# Mutational analysis of a nanobody designed against a DUF4258 domain-containing protein

The target is a DUF4258 domain-containing protein from Methanosarcinales.

Target sequence: MWKADIEHAIIHGEIIEEYEEDKPYPSCLIYGKDKKGDPIHIVCAFSSTIRVITIYHPDENKWIEYKRRK

Starting nanobody, numbered sequentially along the chain: EVQLVESGGGLVQPGGSLRLSCAASGVSDDDNLMGWFRQAPGKGREFVATHDTEDGESRTNYADSVKGRFTISRDNAGNSVYLQMNSLRAEDTAVYYCLFVETEIGPDIILHYYWGQGTQVTVSS

Predicted structure:
Amino acid sequence: MWKADIEHAIIHGEIIEEYEEDKPYPSCLIYGKDKKGDPIHIVCAFSSTIRVITIYHPDENKWIEYKRRK
Amino acid sequence: EVQLVESGGGLVQPGGSLRLSCAASGVSDDDNLMGWFRQAPGKGREFVATHDTEDGESRTNYADSVKGRFTISRDNAGNSVYLQMNSLRAEDTAVYYCLFVETEIGPDIILHYYWGQGTQVTVSS
């Protein structure tokens, strides 16, 4: 279930990239796990609220340990 | 509007116990995240524990510094969260804040964080 997984990952996940140039607000890429233990990536913009830009399961062919780009 | 009322703080000796309560009102969704953060003087707000629930399933998380000593729980209605604090130490002294996260699902997904006023916990001889 994605709602709880988003909330959990934003609080407990690890920020692995920061996009300070993003507009209208800076954003970051968060690595977390869903409730089944599978890796998820969430890109969020932070202001007075937190806006989810995208969420996906990272491709192991593009990411080392799901945290560093190949 | 979501409103949070914390209670249960106080002065306690090292090794003692306290139970914090947080009651949420103005909520429209049973599936949400609640939790506790704390702030000691001169420091930033620090994660303590969270409880999230979705479709009758729940998940808890704890800061390493409190694992085995603190237990987070929630009432059956899901609008109150509790923090049982055992084996208290001087470094647990802080203002404890209740957190409620409301996720707005629309064209965008937006998370709203609501904080309580805080309740003081002091661990001292």

All structures and binding effects here are computed rather than measured, and may be mistaken.

## 1. E54Y and V101L

In the binder, E54 of CDR2 rests against target M1 and A4, and V101 of CDR3 against target E7. All told, the double mutant is predicted to bind much more strongly, and it becomes the parent.

Y54 lies along K3, A4 and E7 of the target helix and hydrogen-bonds to E7, while L101 touches both E7 and I11. Binder Y113 gains contacts with target S47 and S48, although binder R59 loses its salt bridge to target D5. Covering more of the helix and removing a negative charge near E7 may both help, but the two mutations cannot be credited separately.

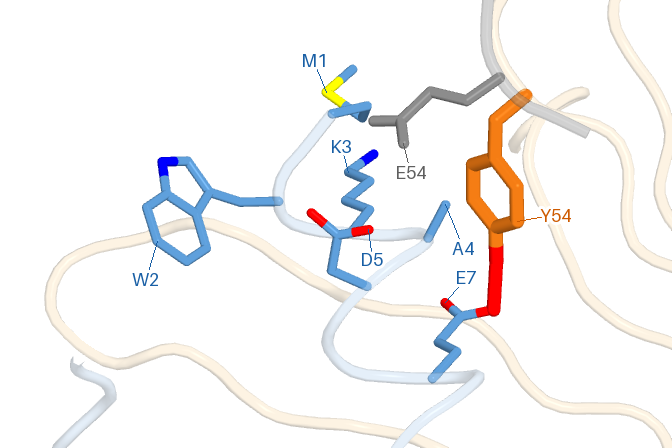
E54Y, with the old side chain in gray, the new one in orange and target residues, including K3, A4 and E7, in blue. These views use one predicted model apiece and draw its polar contacts as dashes; the text goes by what most predictions agree on, which may be fewer bonds.

## 2. L33H

Binder L33, in CDR1, sits against target E7 and I11. The mutation is predicted to be strongly affinity-reducing, and the parent is kept.

H33 touches the same residues and adds a hydrogen bond to E7. That bond probably fails to repay the cost of burying a polar ring beside the hydrophobic I11.

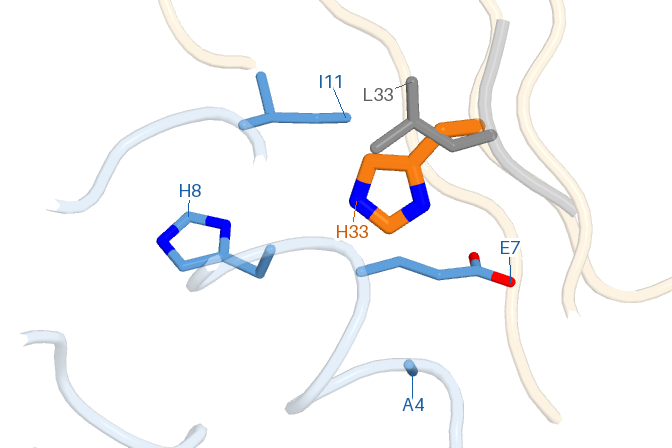
L33H with target A4, E7, H8 and I11.

## 3. L99W

Binder L99, at the base of CDR3, only grazes target I11. Predicted binding is down for L99W, so leucine stays.

W99 makes fuller contact with I11, but binder L33 loses target E7 and binder T50 loses its hydrogen bond to target H12. The large ring may gain its contact by displacing its neighbors.

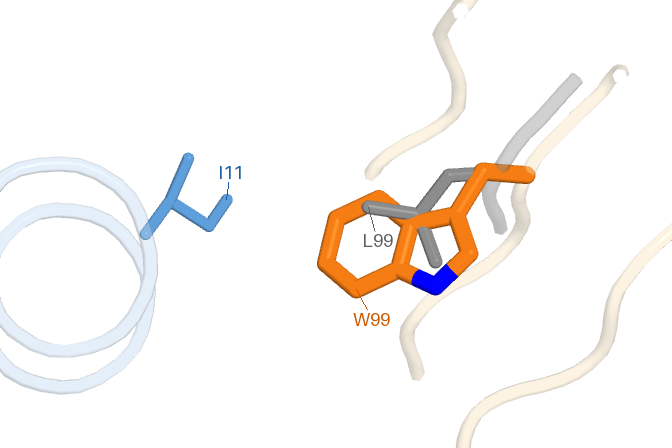
L99W with target I11.

## 4. I105L

Binder I105, in CDR3, leans on target K3. When introduced into the parent, I105L has essentially no effect on predicted binding, and it is not adopted.

L105 also meets K3, which suggests that the branching of this side chain matters little.

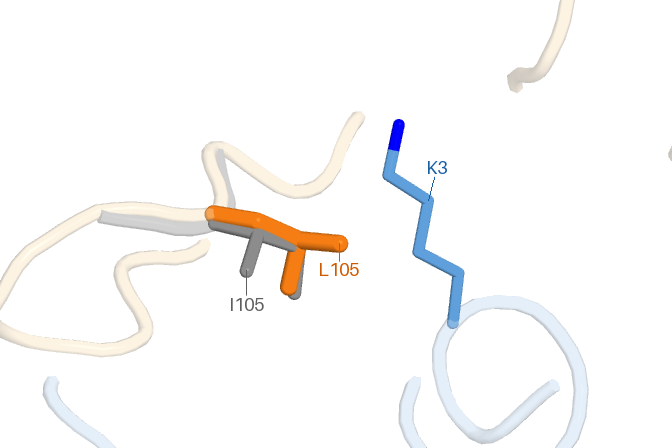
I105L with target K3.

## 5. L111W

Binder L111, in CDR3, nestles against I6, E7 and I10 of the target helix, and its backbone hydrogen-bonds to that of target I50. In this binder, L111W sharply reduces predicted binding and is discarded.

The mutant cannot be placed reliably on the target. Tryptophan is probably too large for the space between the target's helix and strand.

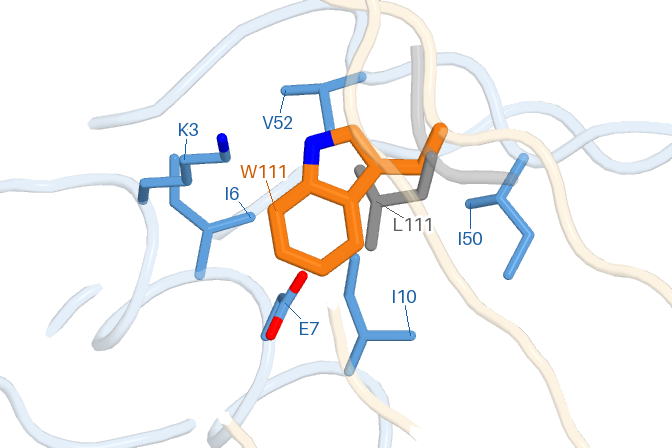
L111W with target I6, E7, I10, I50 and V52.

## 6. L101N and L111M

Both positions are in CDR3, where L101 covers target E7 and I11, and L111 contacts target I6, E7, I10 and the I50 backbone. Following these mutations, predicted binding is greatly reduced, and the parent stands.

No dependable bound structure emerges. Asparagine puts a polar group where leucine met I11, and methionine changes the shape of a neighboring hydrophobic contact. Either or both could be responsible.

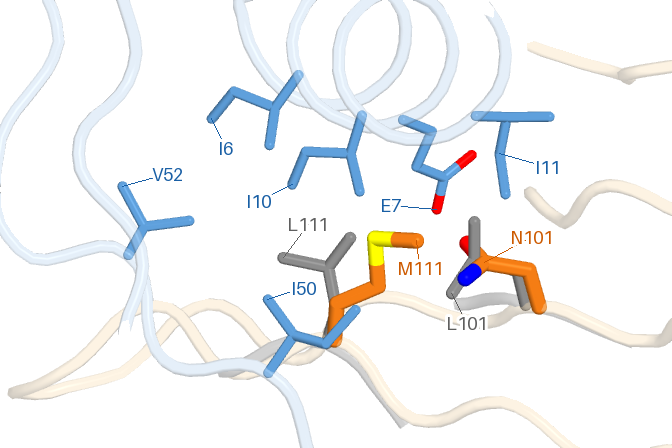
L101N and L111M with target I6, E7, I10, I11, I50 and V52.

## 7. I105A

This mutation shortens the CDR3 side chain that rests on target K3. Overall, the mutant is predicted to bind about as well as the parent, which is retained.

A105 scarcely reaches K3 and binder Y54 loses contact with it, while binder D108 forms a salt bridge with target R51. Position 105 appears to contribute little, though the new salt bridge could mask a small loss.

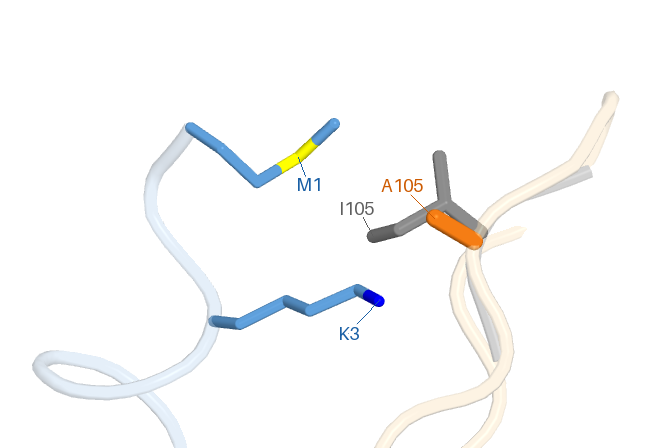
I105A with target M1 and K3.

## 8. L99A and H112S

These CDR3 residues make only marginal contacts, L99 with target I11 and H112 with target T49. The pair is predicted to be strongly affinity-reducing and is not carried forward.

A99 has no persistent target contact, and S112 still brushes T49. Elsewhere, binder L111 loses target I10, binder T103 loses a backbone hydrogen bond to target E7, and binder D52 comes close to the like charge of E7. New hydrogen bonds to target K3 and D5 do not compensate. One or both original residues may support the shape of CDR3.

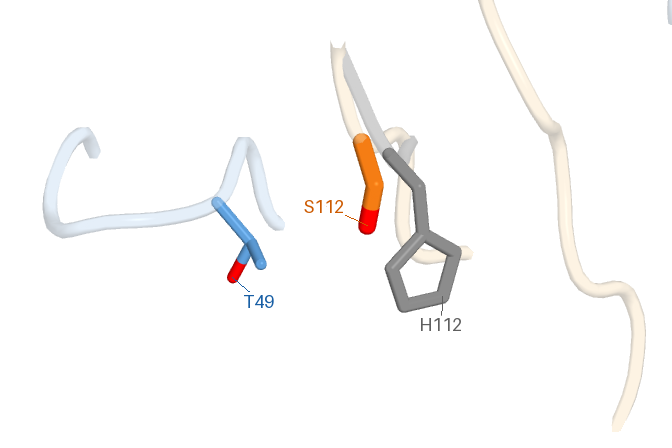
H112S with target T49.

## 9. L99I and T103S

In CDR3, L99 lightly touches target I11, while T103 contacts target K3 and hydrogen-bonds to target E7. Predicted binding is down for this pair, leaving the parent in place.

I99 remains marginal, and S103 keeps the bonds to E7 while adding a backbone hydrogen bond to K3. However, binder L33 loses E7 and binder Y54 loses K3, touching target K35 instead. A shift in the surrounding packing may explain the decline, but it cannot be assigned to either mutation.

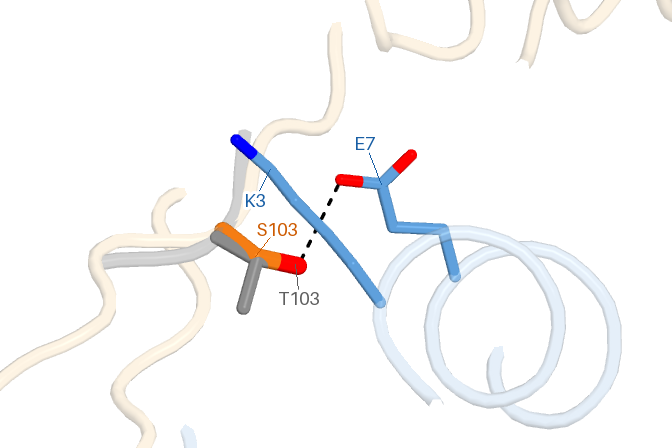
T103S with target K3 and E7.

## 10. L111F

Binder L111 lies against target I6, E7 and I10 and pairs with the backbone of target I50. When introduced into the parent, L111F severely impairs predicted binding and is dropped.

As with tryptophan, the binding mode becomes uncertain. Hydrophobicity alone seems insufficient here, and a rigid aromatic ring probably fits poorly.

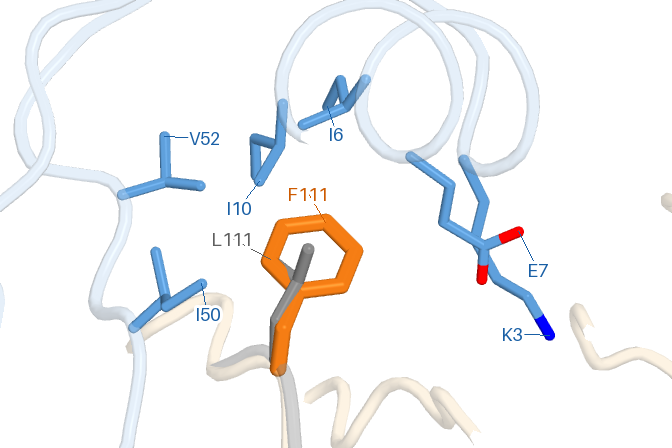
L111F with target I6, E7, I10, I50 and V52.

## 11. T50H

Binder T50, in CDR2, touches target H12 and hydrogen-bonds to it. In this binder, T50H leaves predicted binding about the same, and threonine is kept.

H50 preserves a hydrogen bond to H12 and makes contact with target I11, while binder L33 loses target E7. These changes may roughly cancel.

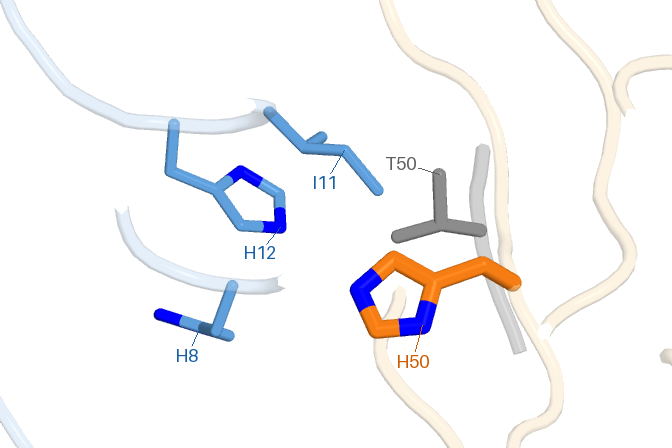
T50H with target H8, I11 and H12.

## 12. L111M

Here the binder leucine next to target I6, E7 and I10 becomes methionine, with L101 left intact. Following L111M, predicted binding is reduced, and the parent is unchanged.

M111 keeps the backbone pairing with target I50 and touches E7, I10 and I50, but loses I6. A flexible chain seems easier to accommodate than a ring, yet fills the site less well than leucine. The loss is smaller than in mutant 6, implying that L101N added to the damage there.

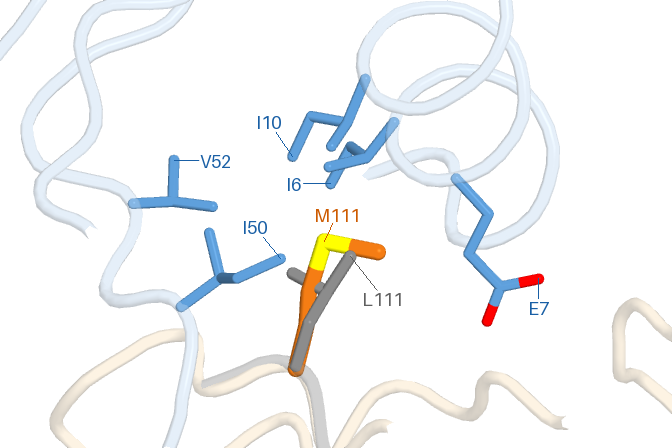
L111M with target I6, E7, I10, I50 and V52.

## 13. T50N and I105A

Binder T50 hydrogen-bonds to target H12, and binder I105 contacts target K3. All told, this mutant is predicted to bind far more weakly, and it is set aside.

Its position on the target is not reliably defined. Because I105A alone is neutral, T50N is the likelier cause, although the combination may matter. The contacts do not explain why asparagine would fare poorly where histidine is tolerated.

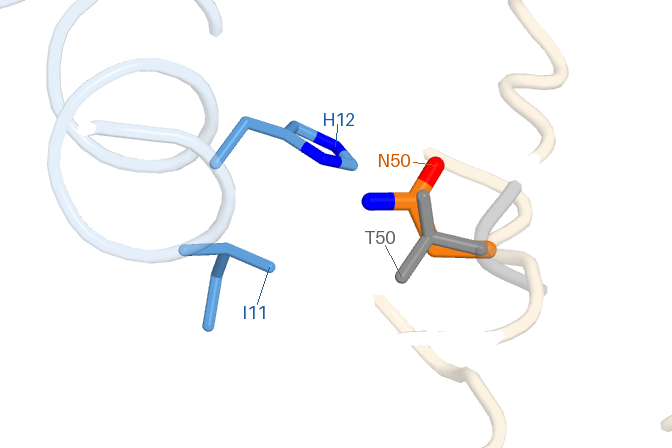
T50N with target I11 and H12.

## 14. L99Q

This mutation makes the CDR3 residue at the fringe of target I11 polar. It is predicted to be affinity-reducing, so L99 remains.

Q99 touches I11 just as lightly. Binder Y54 trades target K3 for K35, and binder D55 forms a salt bridge with K35. Every mutant altered at position 99 fares worse, suggesting that leucine's size and shape help to position the nearby loops.

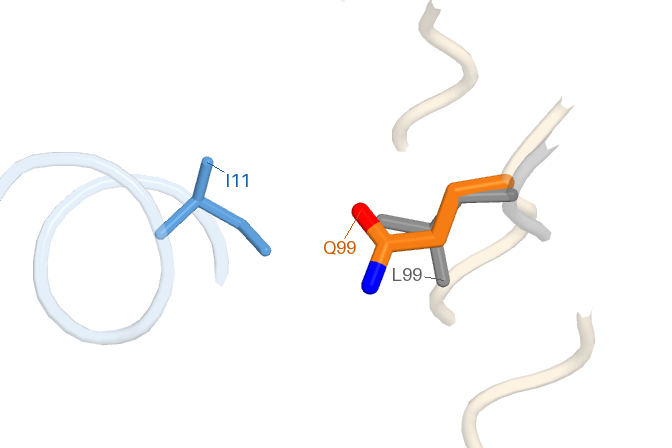
L99Q with target I11.

## 15. L101W and I110G

In CDR3, L101 contacts target E7 and I11, and I110 lies across target T49 and R51. Predicted binding is sharply down, and neither mutation is kept.

No trustworthy complex is obtained. Tryptophan may crowd the helix, while glycine removes a side-chain contact and may loosen the segment that pairs with the target strand. Their effects are not separated.

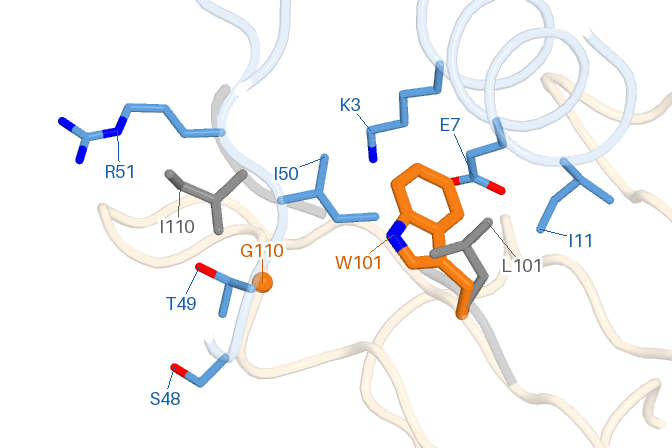
L101W and I110G laid onto the parent's pose, with target E7, I11, T49 and R51 among the residues drawn.

## 16. Y54L and Y113D

Binder Y54 covers target K3, A4 and E7, hydrogen-bonding to E7. Binder Y113, in CDR3, lies along target S48, T49 and I50 and hydrogen-bonds to the S47 backbone. Introduced together, the mutations impair predicted binding, and both tyrosines stay.

L54 touches only target A4 and K35, D113 makes no lasting contact, and binder I109 loses target I6. A new salt bridge from binder D108 to target R51 does not make up the difference. Lost aromatic coverage is a plausible cause, with each site's share unknown.

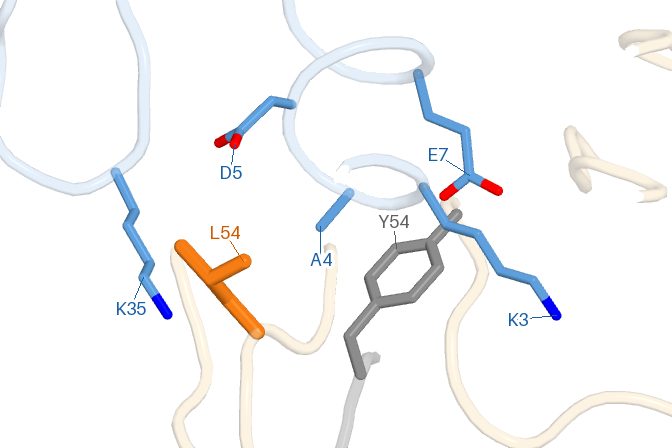
Y54L with target K3, A4, E7 and K35.

## 17. D52E

Binder D52, in CDR2, makes only slight contact with target H8. In this binder, D52E boosts predicted binding, and the mutant becomes the parent.

E52 lies against H8 and hydrogen-bonds to it. The charge is unchanged, so the benefit probably comes from the extra methylene bringing the carboxylate within reach of the histidine.

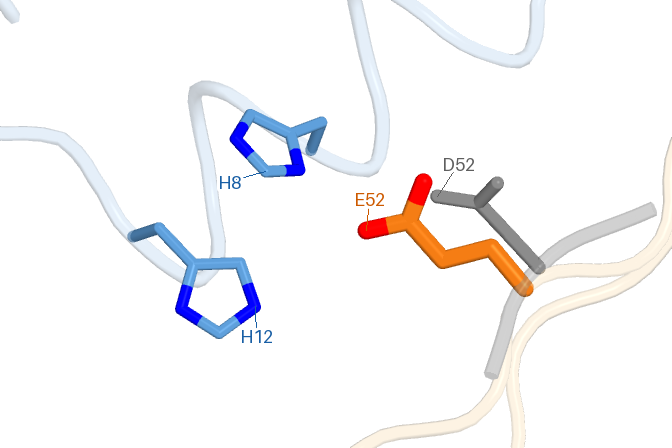
D52E with target H8 and H12.

## Best design and what the target favors

The best design carries D52E, E54Y and V101L. It is predicted to bind much more strongly than the starting nanobody, with moderate confidence in the modelled interface.

Final sequence: EVQLVESGGGLVQPGGSLRLSCAASGVSDDDNLMGWFRQAPGKGREFVATHETYDGESRTNYADSVKGRFTISRDNAGNSVYLQMNSLRAEDTAVYYCLFLETEIGPDIILHYYWGQGTQVTVSS

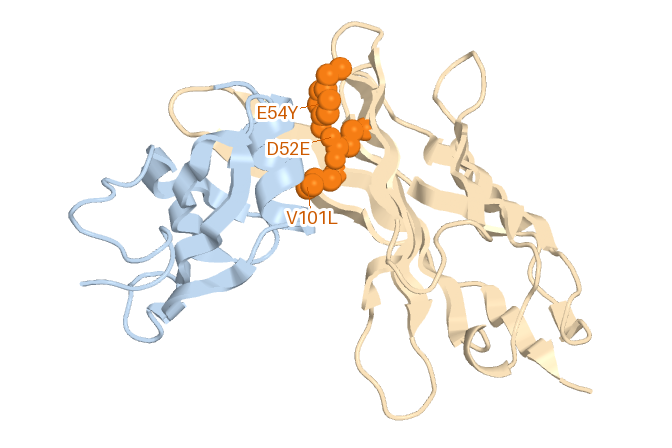
The final complex, with the target in pale blue, the binder in pale orange and side chains that differ from the start as orange spheres.

The predictions favor a binder that covers the target helix from K3 to H12 and pairs with the strand at I50 and V52. Binder I109 and L111 supply that backbone pairing, and their side chains meet target I6. Leucine is preferred at 111 over methionine and especially over aromatic residues. Binder L33 and L101 give the patch at target E7 and I11 medium-sized aliphatic partners, and L99 is best left alone despite its slight contact.

Polar target residues are served by side chains with suitable reach: binder E52 hydrogen-bonds to H8, T50 to H12 and T103 to E7, while D29 forms a salt bridge with K3. Histidine is also tolerated at binder position 50, and 105 accepts leucine or alanine. The binder's tyrosines at 54 and 113 appear useful, though they are never changed singly. In the final model, Y54 covers target K3 and A4 without its earlier hydrogen bond to E7, and Y113 lines the target from S47 to I50.

The predictions argue against bulky rings at binder positions 99 and 111, polar replacements for the leucines around target I11, and new hydrogen bonds or salt bridges gained at the expense of existing packing.